Target, an ANTAR domain-containing protein from Streptomyces: MGDAGSPHAELEQLRRAMETRSVIDQAHGVLMAAYRCTPPTAWELLVTVSQHTNVKLHKVASALVMSTQGEPLPEPLSSALRNALRSAALPPPKAAPRRDASPRDGAP

Starting minibinder: STRSERNFLRANFIVKNFEDSRNSPARLRWARSKGRMVRAAARDDGDRRTLRRAEEALRLLARA

Backbone model:
């Protein structure tokens, strides 16, 4: 079948759409687990990061998933996430290990 | 300046990410609710650029 809108092109479009949805769902779950927040709150975090960086949602999601695999979350996504967490009154991402220091004067 | 920019970004997000949302009824409901809120705020603020973008977003969402 060599019709316009060939089956090969359509299948590839569907495959890409399924993959982008999958990575967004993965990132959604990562945020719920990392910050112990509800599904709506995790969704708002993803959206907020995408909005403020003007990076498409699936690209934000992919970077977030990769950050669980040893790749640091790149700027500007890392800063946007910290800001979004602060606005949601959630704890910031855990940083590198250090001893049991008091957190009382970490923010203004 | 800052409220208007935030609202434009919200409307712009809905338009930019419509394809990722269109196959999820929950995300479409969320987007429609947010689009209506941004439209109302833009109208109250006299923010014609944001109003136009929010109306574009709502037109896309209505076709899904």
């Amino acid at each position: 079948m060599g019709d316009a809108g060939s089956p090969h092109a359509e299948l590839e479009q569907l495959r890409r759409a399924m993959e982008t949805r999958s990575v967004i769902d993965q990132a959604h779950g990562v945020l719920m687990a990392a910050y112990r927040c509800t599904p709506p709150t995790a969704w708002e975090l993803l959206v907020t990061v995408s909005q403020h960086t003007n990076v498409k949602l699936h690209k934000v999601a992919s970077a977030l998933v990769m950050s669980t695999q040893g790749e640091p979350l790149p700027e500007p996504l890392s800063s946007a996430l910290r800001n979004a967490l602060r606005s949601a009154a959630l704890p910031p991402p855990k940083a590198a290990p250090r001893r049991d220091a008091s957190p009382r004067d970490g923010a203004p | 300046s800052t409220r208007s920019e935030r609202n434009f970004l919200r409307a712009n997000f809905i338009v930019k990410n419509f394809e990722d949302s269109r196959n999820s009824p929950a995300r479409l409901r969320w987007a429609r609710s947010k689009g209506r809120m941004v439209r109302a705020a833009a109208r109250d603020d006299g923010d014609r650029r944001t109003l136009r973008r929010a109306e574009e977003a709502l037109r896309l969402l209505a076709r899904a």

All structures and all effects of sequence changes were computed predictions, not measurements.

## Candidate 1: L9R and K16M

Together, L9R and K16M weakened predicted binding relative to the starting design, which remained the reference. On the binder's first helix, Leu9 had only grazed target Gln51 and His52, and Lys16 had brushed target Asn54, Val55 and Lys56. The candidate could not be placed reliably on the target. Such light contacts did not explain the loss, and neither change could be singled out.

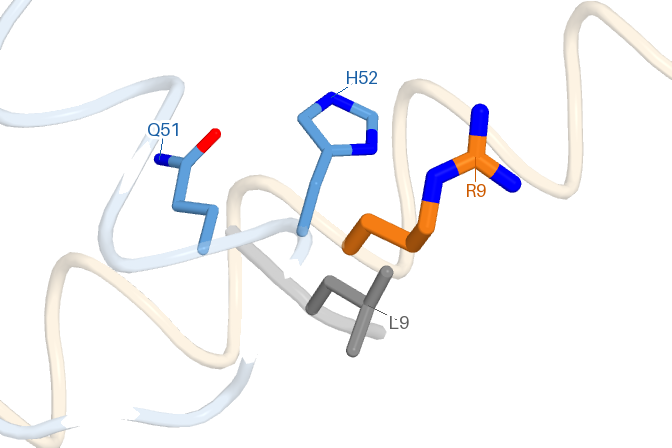
L9R overlaid on the reference pose near target Gln51 and His52, with the old side chain gray, the new one orange and target residues blue. Dashes in these pictures mark polar contacts in a single prediction; the text counts only contacts that most of the models share.

## Candidate 2: R27E

The predicted affinity of the R27E candidate came out behind the reference. Arg27, on the binder's second helix, had formed a salt bridge with target Asp25 and rested against target Trp43. With glutamate there, no dependable binding mode emerged, probably because attraction to Asp25 had become repulsion.

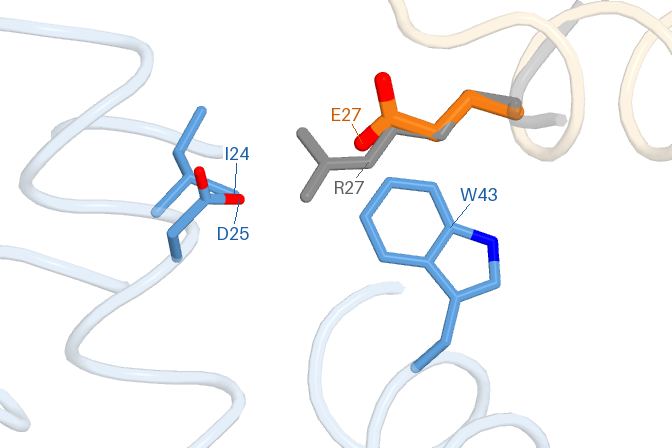
R27E overlaid on the reference pose, with target Ile24, Asp25 and Trp43.

## Candidate 3: N17V

With N17V, the binder was expected to hold the target less strongly. Asn17, on its first helix, had hydrogen-bonded to the backbone of target Leu57. A valine side chain cannot make that bond, which may be why the candidate's position on the target became uncertain.

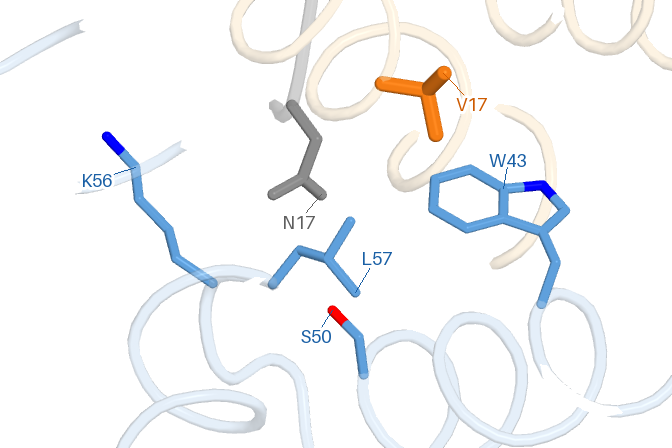
N17V overlaid on the reference pose, with target Trp43, Ser50, Lys56 and Leu57.

## Candidate 4: R10E and D20T

The modelled effect of R10E with D20T was to weaken binding. On the binder's first helix, Arg10 had skimmed target Gln51, while Asp20 had lain against target Ile24 and hydrogen-bonded to target His58. No convincing complex was obtained. Asp20 had more to lose, but the paired changes left the cause open.

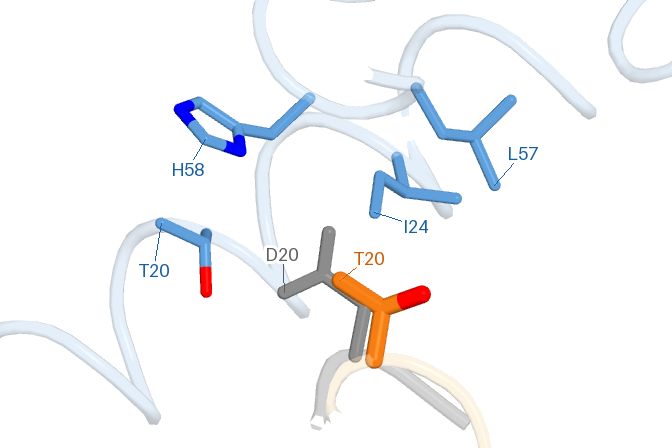
D20T overlaid on the reference pose, with target Thr20, Ile24, Leu57 and His58.

## Candidate 5: K16R and N23H

The candidate carrying K16R and N23H came out ahead of the reference in computed affinity. Where binder Lys16 had made only glancing contact, Arg16 lay along target Asn54 and hydrogen-bonded to both its side chain and its backbone. In the binder's loop, Asn23 had just reached target Arg21, whereas His23 settled against target Ala17.

Arginine's broad guanidinium group offers several hydrogen-bond donors, which plausibly suited the target loop around Asn54, although either change could have supplied the gain. Both were carried forward in the new reference.

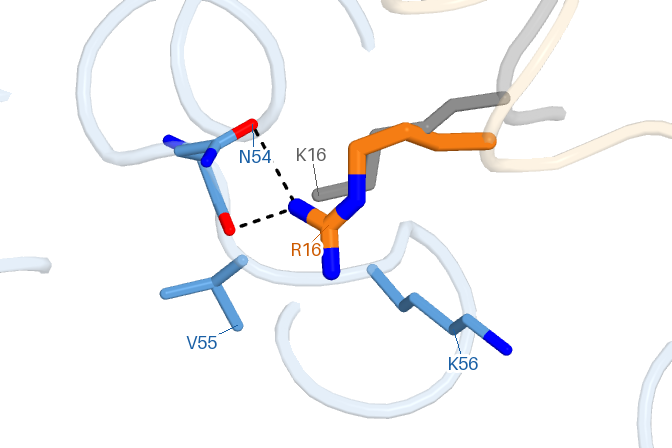
K16R beside target Asn54, Val55 and Lys56.

## Candidate 6: L9R and R16D

Given L9R and R16D, the binder was predicted to bind far less strongly. Its Leu9 had been marginal to target Gln51 and His52, but its Arg16 had held the hydrogen bonds to target Asn54. The candidate had no well-defined placement. Aspartate is short and cannot donate those bonds, a likely cause, although L9R had also appeared in an earlier loss and may have contributed.

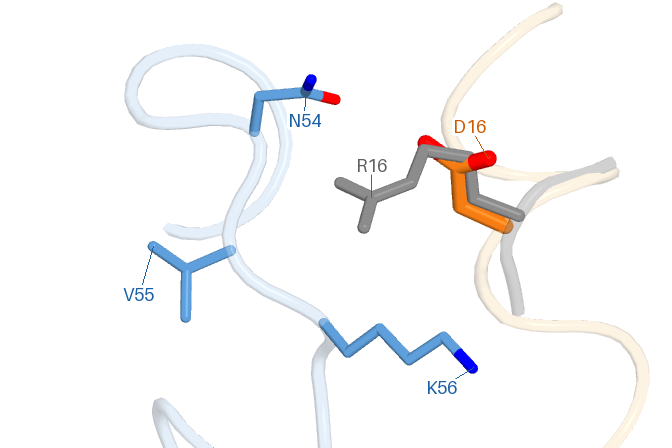
R16D overlaid on the reference pose, with target Asn54, Val55 and Lys56.

## Candidate 7: S24D

What S24D did to predicted binding was strengthen it. Ser24, in the binder's loop, had scarcely met target Arg21, and Asp24 formed a salt bridge with it. A short acidic side chain appeared to turn mere proximity into a useful charge pair. This candidate became the reference.

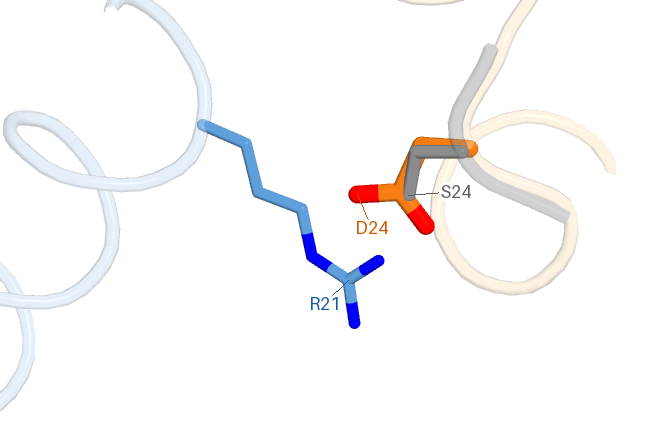
S24D beside target Arg21.

## Candidate 8: R10M and R16E

With R10M and R16E, computed affinity fell far behind the reference. Binder Met10 grazed target Gln51 much as Arg10 had, but Glu16 gave up the hold on target Asn54 and found no lasting partner. Other contacts went too: binder Leu9 against target His52, and the hydrogen bonds from binder Asn12 to target Asn54 and from binder Asn17 to the backbone of target Leu57. This suggested that losing Arg16 loosened the first helix, though R16E was not tested alone.

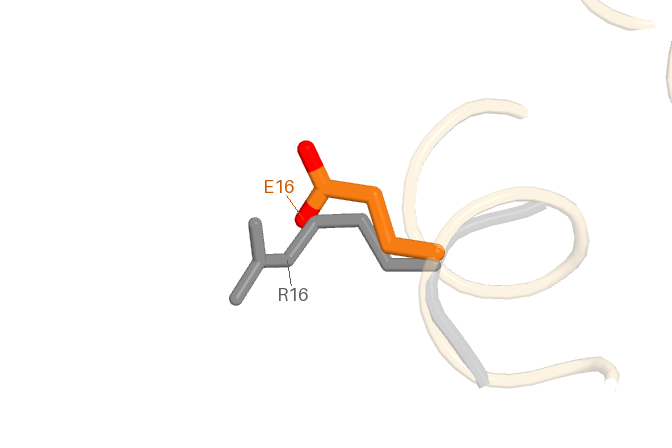
R16E, with the reference binder laid onto the candidate's pose.

## Candidate 9: W30L

Changed by W30L, the binder was expected to bind much more weakly. Trp30, on its second helix, had covered target Trp43 and Val47. Leucine is also hydrophobic, yet the candidate could not be positioned with confidence. The patch seemed to need the broad surface of the indole ring.

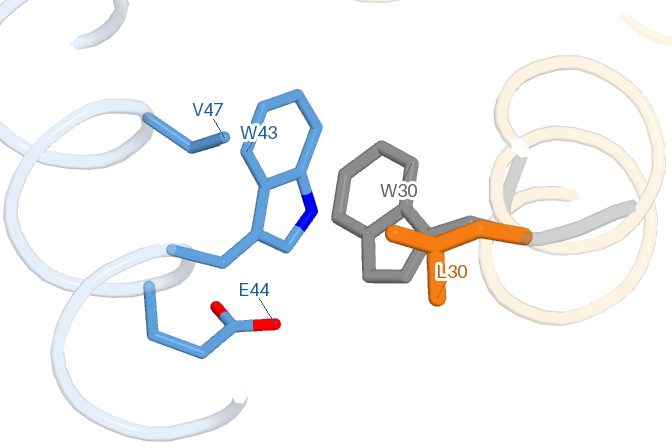
W30L overlaid on the reference pose, with target Trp43, Glu44 and Val47.

## Candidate 10: F13L

F13L sharply weakened modelled binding. Phe13, on the binder's first helix, had nestled among target Val47, Ser50, Gln51 and Leu57. The leucine version yielded no trustworthy arrangement of the two proteins, perhaps because a smaller, branched side chain could not fill the space left by the flat ring.

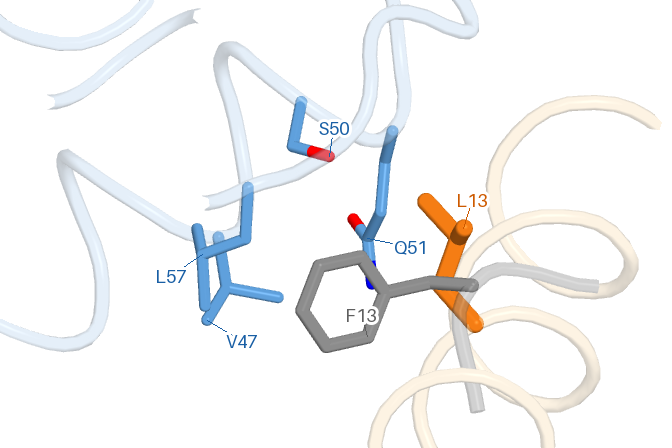
F13L among target Val47, Ser50, Gln51 and Leu57.

## Candidate 11: F13Y

Set against the reference, the F13Y candidate came out far behind in predicted affinity. Tyrosine kept the ring that binder Phe13 had pressed against target Val47, Ser50, Gln51 and Leu57, but the binding geometry was left unresolved. The added hydroxyl may have been too bulky or too polar for this site.

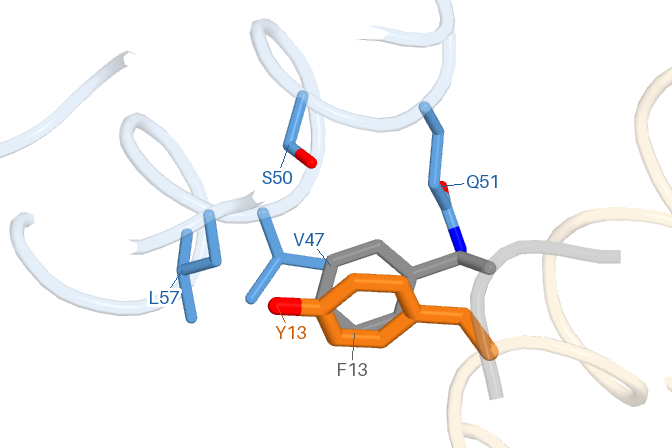
F13Y among target Val47, Ser50, Gln51 and Leu57.

## Candidate 12: S21L

With S21L, the binder was predicted to hold the target more strongly. Ser21, late in its first helix, had made no persistent contact, whereas Leu21 leaned against target Trp43. Binder Asp20 also gained packing with target Ile24 and His58 and a hydrogen bond to the His58 backbone, while binder Asn12 lost its bond to target Asn54. Extra nonpolar cover for Trp43, along with closer seating nearby, probably outweighed that loss. S21L was kept in the new reference.

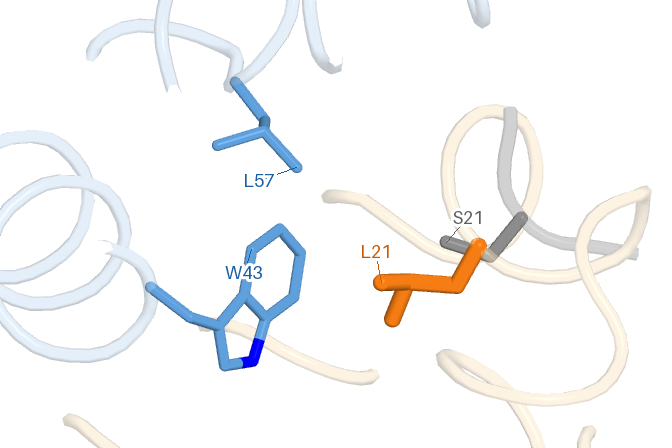
S21L beside target Trp43 and Leu57.

## Candidate 13: F13Y with Leu21 present

The computed effect of F13Y on the updated reference was to weaken binding greatly. This time binder Tyr13 sat against target Val47, Ser50 and Gln51 and hydrogen-bonded to Ser50. However, it lacked phenylalanine's contact with target Leu57, and binder Asn17 stopped packing there too. Accommodating the hydroxyl apparently cost more around Leu57 than the new bond returned.

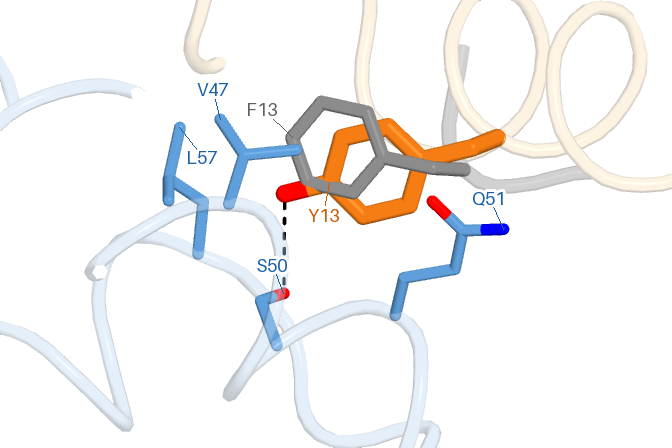
F13Y with target Val47, Ser50, Gln51 and Leu57.

## Candidate 14: D24Y

The modelled affinity of the D24Y candidate trailed the reference. In the binder's loop, Asp24 had paired with target Arg21 while lying near the like charge of target Asp25. Tyr24 spread over target Arg21, Ile24 and Asp25, hydrogen-bonding to Asp25 and the Arg21 backbone. The salt bridge seemed to be worth more than these added contacts and the relief from repulsion.

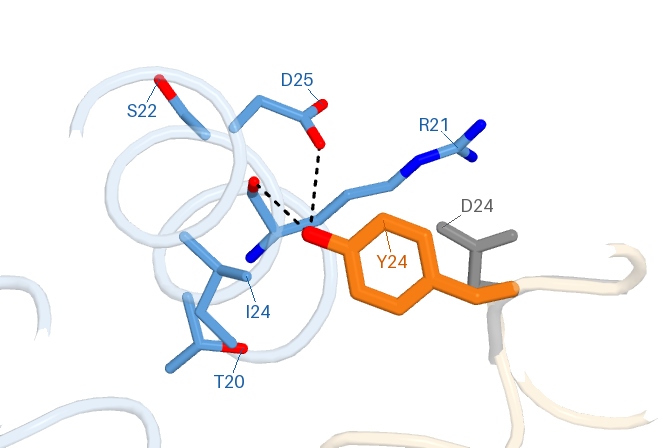
D24Y with target Thr20, Arg21, Ser22, Ile24 and Asp25.

## Candidate 15: D20S

Carrying D20S, the binder was expected to bind about as strongly as before, and the reference was left unchanged. Binder Asp20 had rested against target Ile24 and His58 and hydrogen-bonded to the side chain and backbone of His58. Ser20 only brushed target Thr20, Ile24 and His58. The contacts did not explain the tie; possibly the aspartate's bonds only just repaid the cost of taking its charge out of water.

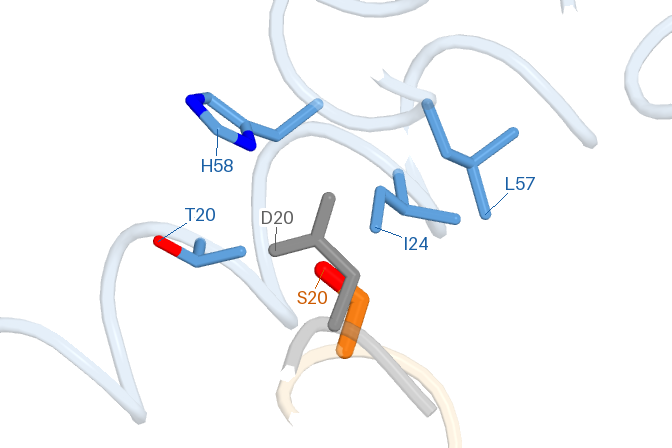
D20S with target Thr20, Ile24, Leu57 and His58.

## Candidate 16: W30V

What W30V did to predicted binding was weaken it. In this reference, binder Trp30 had covered target Trp43 and Val47 and hydrogen-bonded to target Glu44, whereas Val30 hardly reached Trp43 and Glu44. Binder His23 also left target Ala17, and binder Arg27 came near the like charge of target Arg21. As with leucine, a smaller aliphatic side chain appeared unable to replace the indole.

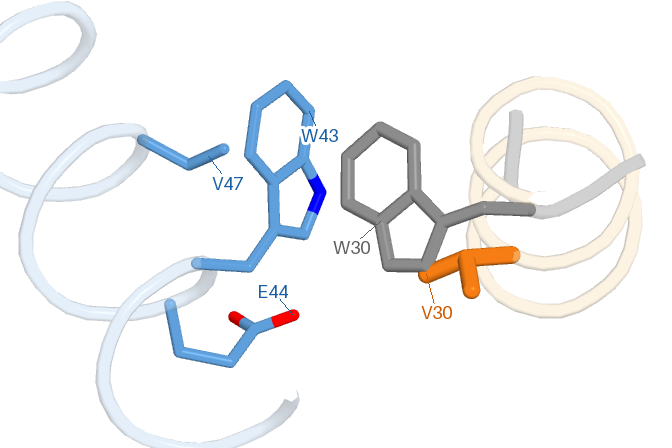
W30V beside target Trp43, Glu44 and Val47.

## Candidate 17: N17S

In computed affinity, the N17S candidate came out far behind the reference. Binder Asn17 had both touched target Leu57 and hydrogen-bonded to its backbone, while Ser17 kept no consistent contact. Serine is polar but was probably too short. Taken with N17V, this suggested that the position needed both reach and a hydrogen-bonding group.

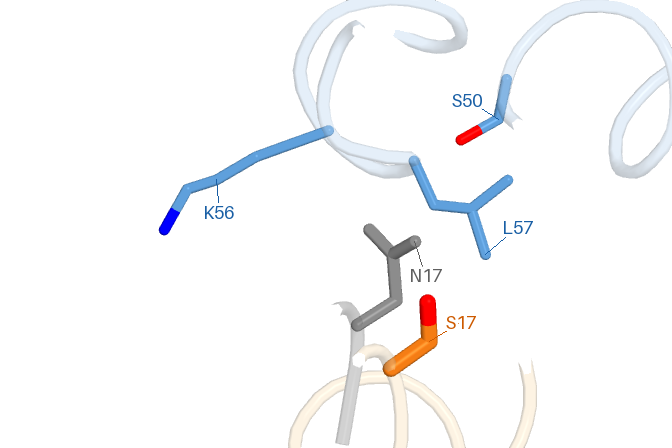
N17S beside target Ser50, Lys56 and Leu57.

## Best design and predicted preferences

The highest-ranked design was candidate 12, which carried K16R, S21L, N23H and S24D. It was predicted to bind far better than the start, with a confidently modelled interface.

Its sequence: STRSERNFLRANFIVRNFEDLRHDPARLRWARSKGRMVRAAARDDGDRRTLRRAEEALRLLARA

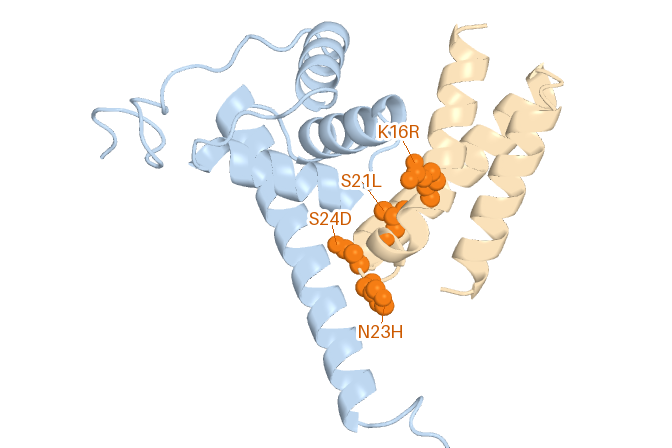
The whole final complex, with the target pale blue, the binder pale orange and side chains that differ from the start as orange spheres.

On the binder's first helix, the predictions favored phenylalanine at position 13, between target Val47, Ser50, Gln51 and Leu57, and asparagine at 17 to reach the Leu57 backbone. They also favored leucine at 21 against target Trp43 and arginine at 16 for target Asn54, although position 16 was only ever changed alongside another. Position 20 tolerated serine despite aspartate's richer contacts.

In the binder's loop, they favored aspartate at 24, facing target Arg21. Binder His23 met target Ala17, but its own contribution was never isolated. On the second helix, they favored arginine at 27, which paired with target Asp25 and hydrogen-bonded to target His28, and tryptophan at 30 over target Trp43 and Val47. Binder Lys34 formed a salt bridge with target Glu44 but was not varied.

The changes to avoid, by these predictions, were shrinking Phe13 or Trp30, adding a hydroxyl to Phe13, shortening Asn17, trading the salt bridge at 24 for tyrosine's bulk, and placing an acid at 27 or, probably, at 16.